The target is a bacterial cupin.

Target sequence: MKATIKYFDKAQEYYFQEGCFITEVSNSSDDEGLSIVQARVEPGRTTAWHFLTESVERYVILEGCGEVELGKQEISRVKAGDVVIIPAGMLQRITNNGKQDLKFLAICSPRFKTESYREG

Starting binder sequence: MRIEVENISFENGIWEDRGLYLIYDDGKVIQVRLPGFTPEAVIEKALEVLKQFGFDPAKFKQQLIEAFERQ

Structure prediction before any mutation:
Amino acid sequence: MKATIKYFDKAQEYYFQEGCFITEVSNSSDDEGLSIVQARVEPGRTTAWHFLTESVERYVILEGCGEVELGKQEISRVKAGDVVIIPAGMLQRITNNGKQDLKFLAICSPRFKTESYREG
Amino acid sequence: MRIEVENISFENGIWEDRGLYLIYDDGKVIQVRLPGFTPEAVIEKALEVLKQFGFDPAKFKQQLIEAFERQ
């Protein structure tokens, strides 16, 4: 791997089927060990229950507040600065009950591949 | 609102994500990424997303079938 810069490009934001908007910051074969995206959850939305078969996923909360559910356990509240760490195979969803966007980085190790995503 | 469909490629080359664009009369565009392994699975997800945005998926079903199966 050689040193590189991955520039944030909001124009590349897309809606993903789990119910949030994604801007990929780094997710390519030049770094198989880790991927980074920004997730944006609109007010009043809850993402679909899902899990990743092969990656540990970390949410690093940047803005807003969320209510996260892991393995169908009780709701945990998170705010800017908090980190949620989700093992491979664990069901997850997050809700934005607030009035502004909930933004977090989703960091997967190894890097996210769409075939790892399962609804559940 | 109208829809447009195109292929979207990953940099790693493993899968081509199928893209759906929701184009509103005021010029707003929402890009939707629909990863899937078969045209049927991708079409099913596209219909779900249209429903999530408050549209009647039955009005778009034939257009989606033709667009995704021809790509």
């Amino acid at each position: 791997m050689k040193a590189t810069i991955k520039y944030f490009d909001k124009a590349q934001e897309y809606y993903f089927q789990e119910g949030c908007f994604i801007t990929e910051v780094s997710n390519s074969s030049d770094d198989e060990g880790l991927s980074i995206v920004q997730a944006r959850v609109e007010p009043g939305r809850t993402t679909a229950w899902h899990f990743l078969t092969e990656s540990v996923e970390r949410y690093v909360i940047l803005e807003g507040c969320g209510e996260v559910e892991l393995g169908k356990q009780e709701i945990s509240r998170v705010k800017a600065g908090d980190v949620v760490i989700i093992p491979a195979g664990m069901l997850q969803r997050i809700t934005n009950n607030g009035k502004q966007d909930l933004k977090f980085l989703a960091i997967c190790s190894p890097r996210f591949k769409t075939e790892s995503y399962r609804e559940g | 609102m109208r829809i447009e469909v195109e292929n979207i490629s990953f940099e790693n080359g493993i899968w081509e994500d199928r893209g759906l664009y929701l184009i509103y009369d005021d010029g707003k565009v929402i890009q939707v990424r629909l990863p899937g392994f078969t045209p049927e699975a991708v079409i099913e997800k596209a219909l779900e997303v249209l429903k999530q945005f408050g549209f009647d998926p039955a009005k778009f079903k034939q257009q989606l079938i033709e667009a995704f199966e021809r790509q």

All structures and outcomes here are model predictions, untested by experiment.

## Mutant 1: K45T and Q52M

What happens if two polar residues in the binder's first helix are swapped, K45T and Q52M?

Prediction: a loss against the template, meaning the best design so far, here the starting binder. Neither version docks convincingly, so contacts cannot explain the difference. Both swaps are dropped.

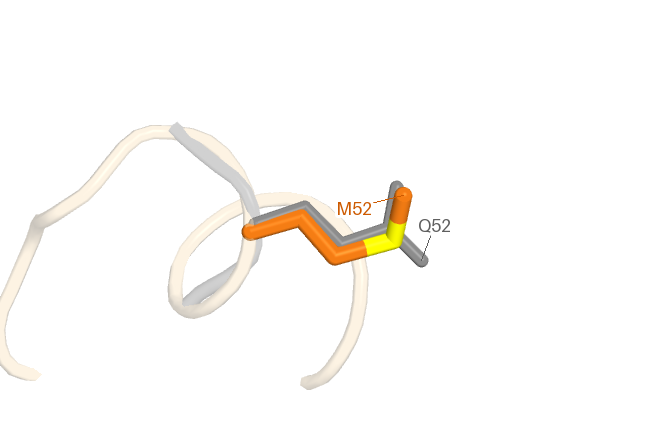
Q52M, with the old binder laid onto the new pose, shows the old side chain in gray and the new in orange; target residues, blue in close-ups, are too distant to appear. Each close-up shows one of several predicted models, with close polar atoms joined by dashes; some don't hold up in repeat predictions, and the text doesn't count them.

## Mutant 2: D17L

What does D17L, which trades an acid for a hydrophobic side chain in the binder's third strand, do?

Prediction: a gain, and this mutant becomes the template. The binder now adopts a credible pose, yet L17 makes no lasting contact with the target. The benefit may be indirect, perhaps because leucine suits a strand better than aspartate does.

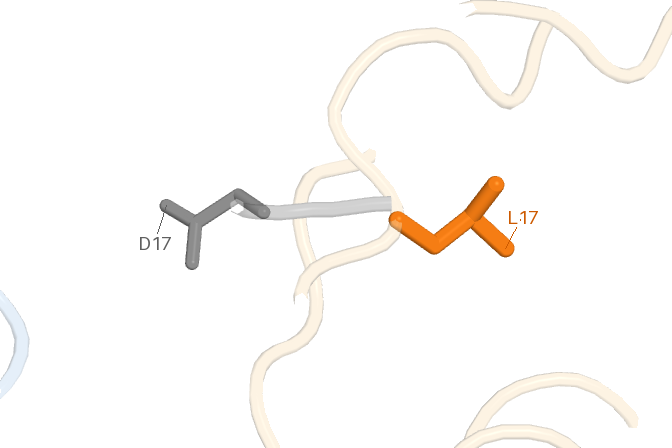
D17L is shown with the old binder laid onto the new pose and no target residue near enough to draw.

## Mutant 3: I30F and R33L

How does the binder's fifth strand respond to I30F with R33L?

Prediction: a large loss, so the template stays. Binder I30 grazed target Y15 and F21, while R33 lay against target Y14 and formed a backbone-to-backbone hydrogen bond with Y15. The mutant has no reliable docking position, and either swap could be responsible.

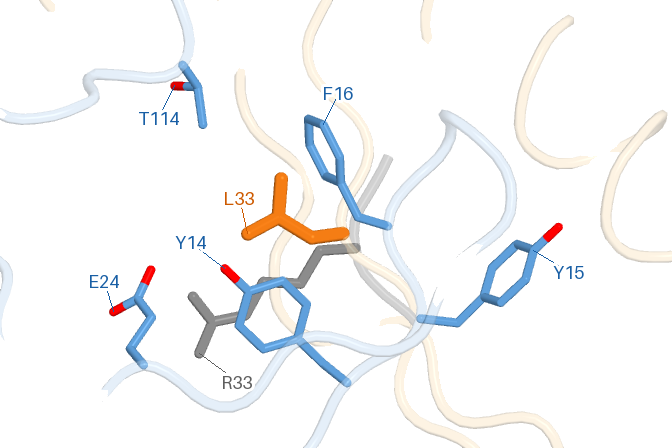
R33L is shown with target Y14, Y15, F16, E24 and T114.

## Mutant 4: F53H

Can histidine stand in for phenylalanine in the binder's first helix, as F53H?

Prediction: the swap brings a loss and is discarded. F53 rested against target Y15 and F21; with histidine, the pose becomes uncertain. A smaller, more polar ring probably suits this aromatic patch less well.

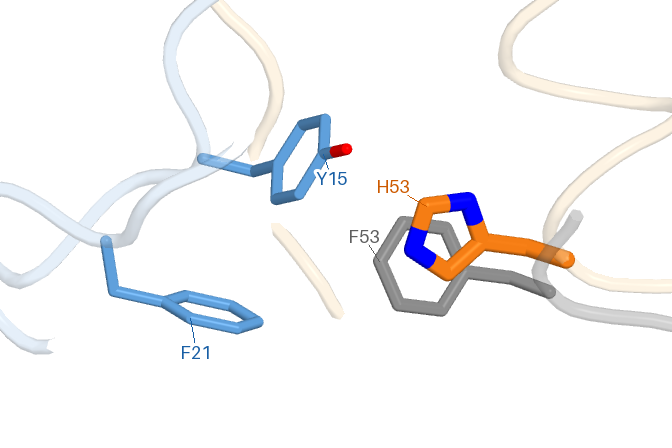
F53H appears beside target Y15 and F21.

## Mutant 5: N12H

What about N12H, in a binder loop?

Prediction: essentially no change, and N12 stays. Asparagine only brushed target E115, whereas histidine sits more fully against it. A closer contact does not necessarily make a better design.

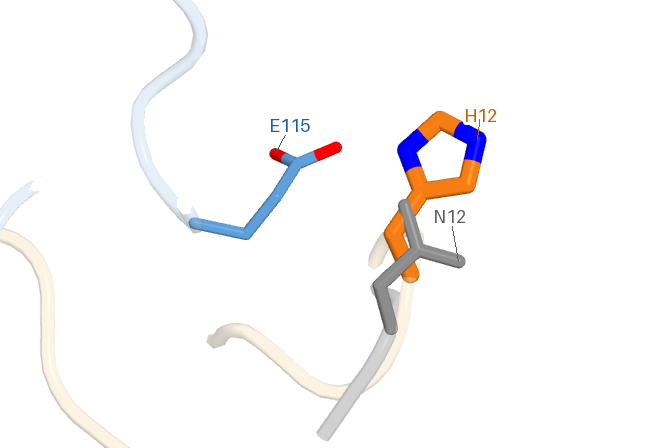
N12H is drawn with target E115.

## Mutant 6: Q31N

Does shortening a side chain in the binder's fifth strand, Q31N, matter?

Prediction: the result is about even, so Q31 is retained. Both residues lean on target Y14 and hydrogen-bond through their backbone to that of Y15. Neither interaction seems to need glutamine's extra carbon.

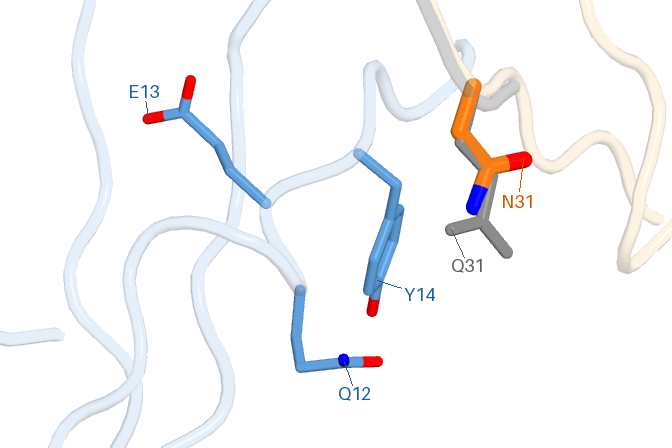
Q31N is shown with target Q12, E13 and Y14.

## Mutant 7: R33K and F53K

What if lysine goes into both the binder's fifth strand and its first helix, with R33K and F53K?

Prediction: this pair gives a loss and is set aside. The template's R33 met target Y14 and Y15, and its F53 covered Y15 and F21, but the mutant cannot be placed with confidence. R33K preserves a charge, while F53K brings one to an aromatic patch. The latter looks unfavorable, though the two effects cannot be separated.

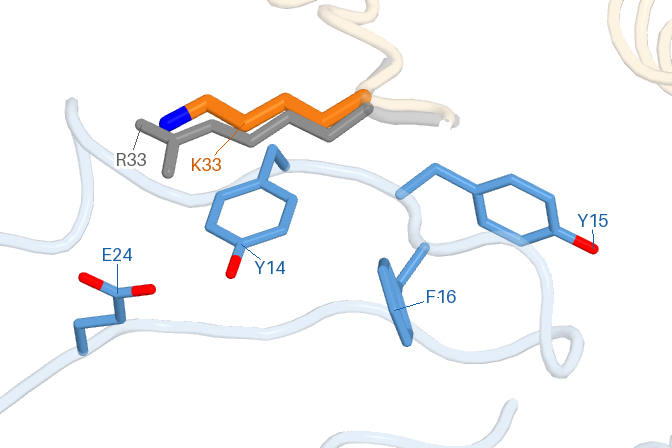
R33K appears with target Y14, Y15, F16 and E24.

## Mutant 8: E16D and K45A

How does the binder fare with two shorter side chains, E16D in its third strand and K45A in its first helix?

Prediction: a gain, and both swaps enter the template. Binder position 16 just skims target T114 either way. K45 had a hydrogen bond to target Q17 and a salt bridge with E119; alanine merely grazes Q17.

Elsewhere, binder N12 settles against target E115, and R33 gains a hydrogen bond to target Y14 and contact with F16. A closer fit there may outweigh the lost bonds, but neither swap can be credited alone.

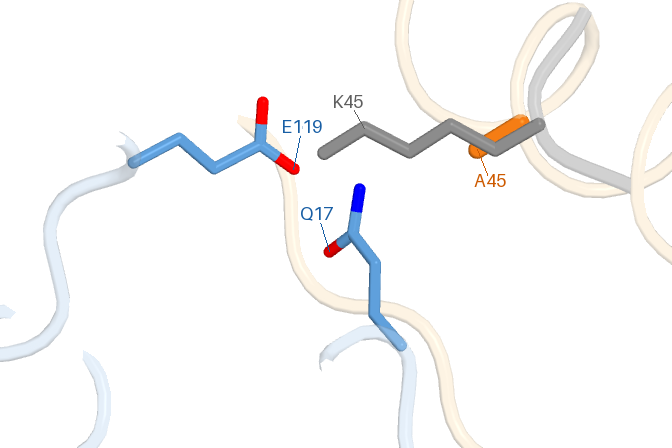
K45A is shown with target Q17 and E119.

## Mutant 9: P35L

What follows from P35L in the binder's fifth strand?

Prediction: the gain is large, and L35 joins the template. Proline lay against target F16, Q17 and T114. Leucine keeps F16 and T114, reaches Y117 and makes a backbone hydrogen bond to Q17.

Unlike proline, leucine has a backbone NH to donate, and its side chain plausibly fills the space between the aromatic rings better. These advantages appear to outweigh two lost hydrogen bonds, from binder N12 to target E115 and from binder R33 to target T114.

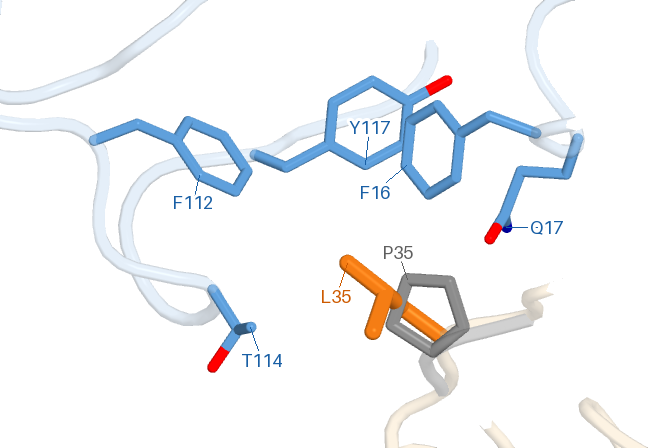
P35L is drawn among target F16, Q17, F112, T114 and Y117.

## Mutant 10: L35S

Would a small polar residue serve at the same binder position, as L35S?

Prediction: a large loss, and leucine stays. L35 nestled against target F16, T114 and Y117, whereas the serine mutant finds no dependable pose. Serine also has a backbone NH, so hydrophobic bulk is probably essential here.

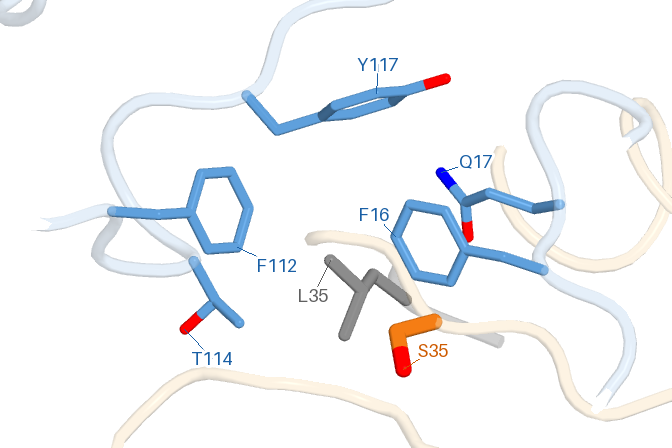
L35S appears with target F16, Q17, F112, T114 and Y117.

## Mutant 11: V32E and Q52K

What do two new charges do, V32E in the binder's fifth strand and Q52K in its first helix?

Prediction: together they cause a large loss, and neither is kept. Both original residues engaged target Y15, V32 through packing and Q52 through a hydrogen bond. The mutant docks differently, with E32 brushing target F21 and K52 forming a salt bridge with target E42. That bridge apparently cannot replace the fit around Y15, although each swap's share is unknown.

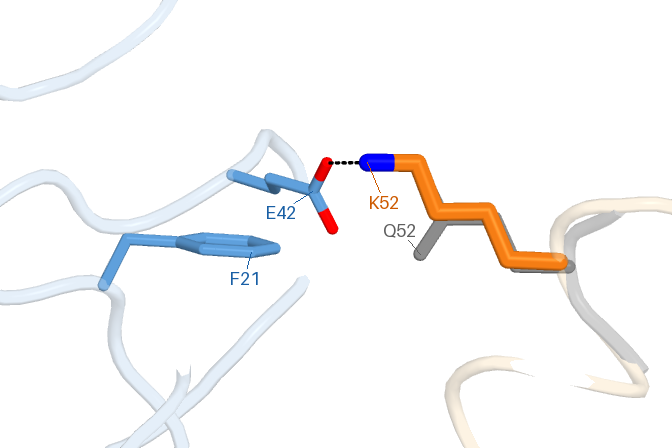
Q52K is shown with target F21 and E42, the old binder laid onto the new pose.

## Mutant 12: I14F

How does an aromatic ring do in the binder's third strand, with I14F?

Prediction: a loss, leaving the template unchanged. I14 sat against T114 and E115, in a helical stretch of the target. Phenylalanine keeps E115 but exchanges T114 for R118. The ring may fit this surface less well than a compact, branched side chain.

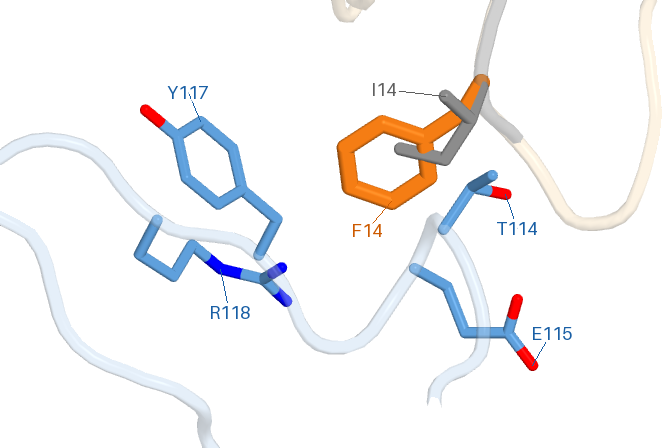
I14F is drawn with target T114, E115, Y117 and R118.

## Mutant 13: R33M

What happens when binder position 33 stays long but becomes uncharged, with R33M?

Prediction: the mutant suffers a large loss and is dropped. Methionine preserves the packing against target Y14 and F16 and the backbone hydrogen bonds with Y15 and Q17. It lacks arginine's hydrogen bond to Y14 and salt bridge with target E24, and binder I14 also slips off target T114. This single swap suggests that arginine's charged tip matters greatly.

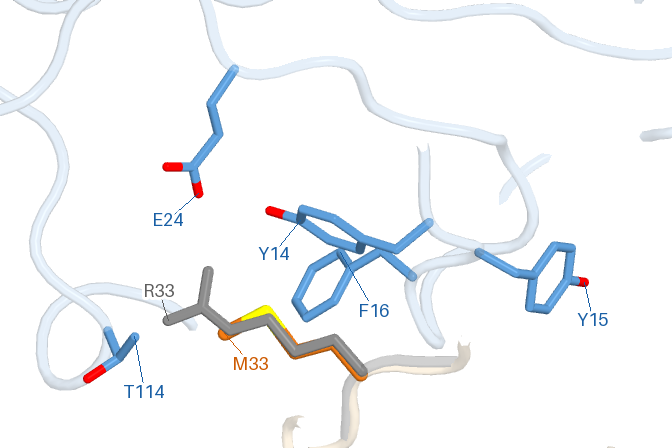
R33M is shown with target Y14, Y15, F16, E24 and T114.

## Mutant 14: I14Y

And a ring bearing a hydroxyl at binder position 14, I14Y?

Prediction: a loss, so isoleucine remains. Tyrosine keeps contact with target T114 and E115 and adds a hydrogen bond to the backbone of target Y117. The contacts do not explain the result, but since phenylalanine also loses, aromatic bulk may be the problem.

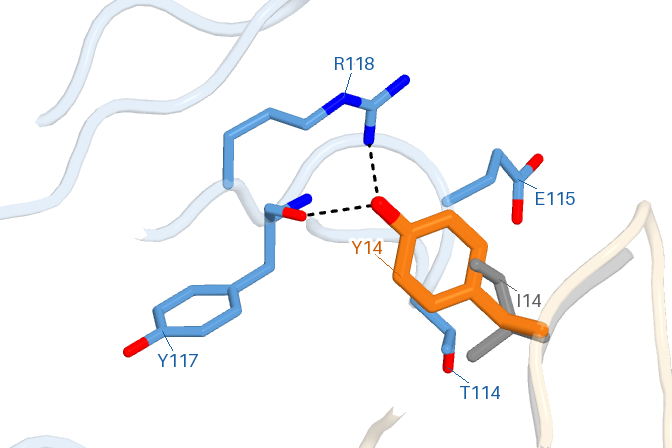
I14Y appears with target T114, E115, Y117 and R118.

## Mutant 15: R33P

How does the binder's fifth strand take R33P?

Prediction: the outcome is a large loss, and arginine is retained. No trustworthy pose emerges. Proline lacks both the charged tip that reached target E24 and a backbone NH, so it probably also disrupts the pairing with target Y15 and Q17.

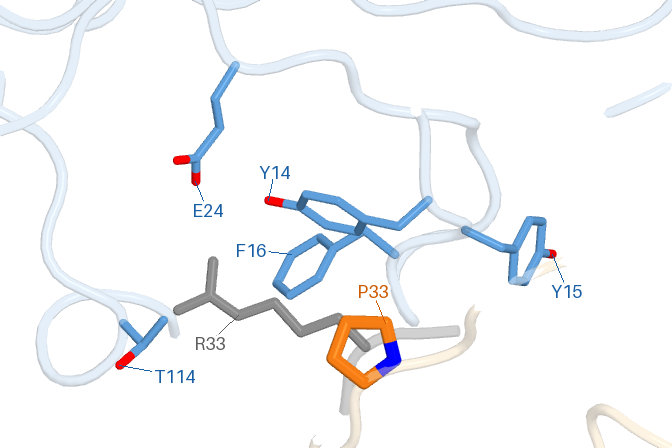
R33P is drawn with target Y14, Y15, F16, E24 and T114.

## Mutant 16: R33S

What about a short, hydrogen-bonding side chain at that binder position, R33S?

Prediction: a large loss, with the template unchanged. The docking again becomes uncertain. Serine could keep the backbone pairing, but it is uncharged and probably too short to cover target Y14 and F16 or reach E24.

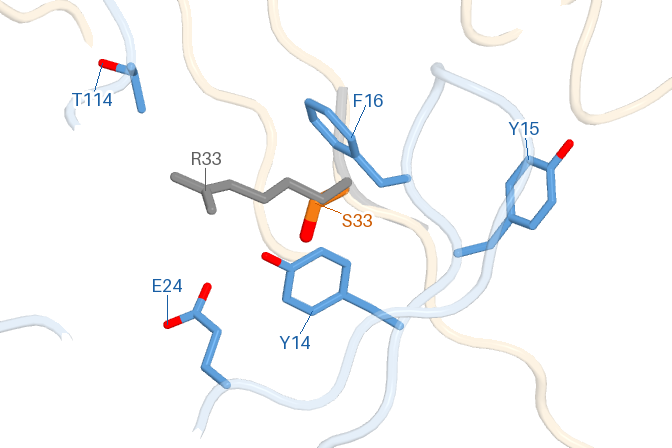
R33S, laid onto the earlier design's pose, is shown with target Y14, Y15, F16, E24 and T114.

## What the target wants

The best design is mutant 9, carrying E16D, D17L, P35L and K45A. It represents a large predicted gain over the start and has a confidently modelled interface.

Final binder sequence: MRIEVENISFENGIWDLRGLYLIYDDGKVIQVRLLGFTPEAVIEAALEVLKQFGFDPAKFKQQLIEAFERQ

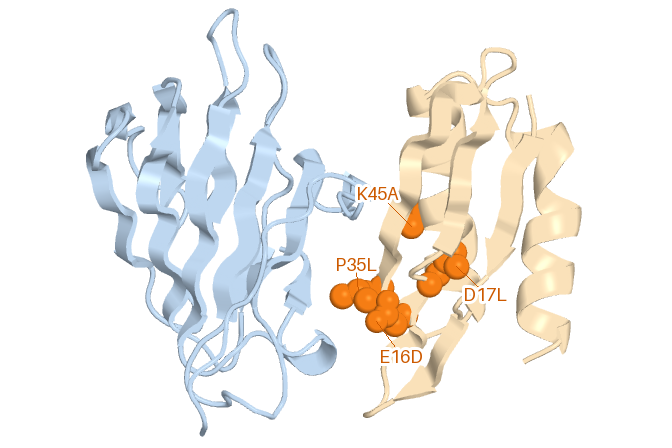
The whole final complex shows the target in pale blue, the binder in pale orange and the side chains that differ from the start as orange spheres.

The predictions favor a binder strand, residues 31 to 35, whose backbone pairs with target Y15 and Q17. Binder position 33 does best as arginine, which lies against target Y14 and F16 and forms a salt bridge with E24. Position 35 favors hydrophobic leucine against target F16, T114 and Y117.

Around that strand, binder V32, V49 and F53 provide nonpolar cover for target Y15, with F53 also meeting F21 and Q52 adding a hydrogen bond to Y15. Compact, branched I14 suits target T114 and E115. Binder R18 also bridges to target E24 and F37 rests on target R118, though neither was varied. Away from the contacts, binder position 17 prefers leucine to aspartate.

Histidine at binder position 12 and asparagine at 31 are tolerated. The predictions argue against uncharged residues at 33, serine or proline at 35, aromatic rings at 14, histidine at 53 and, less certainly, new charges around target Y15.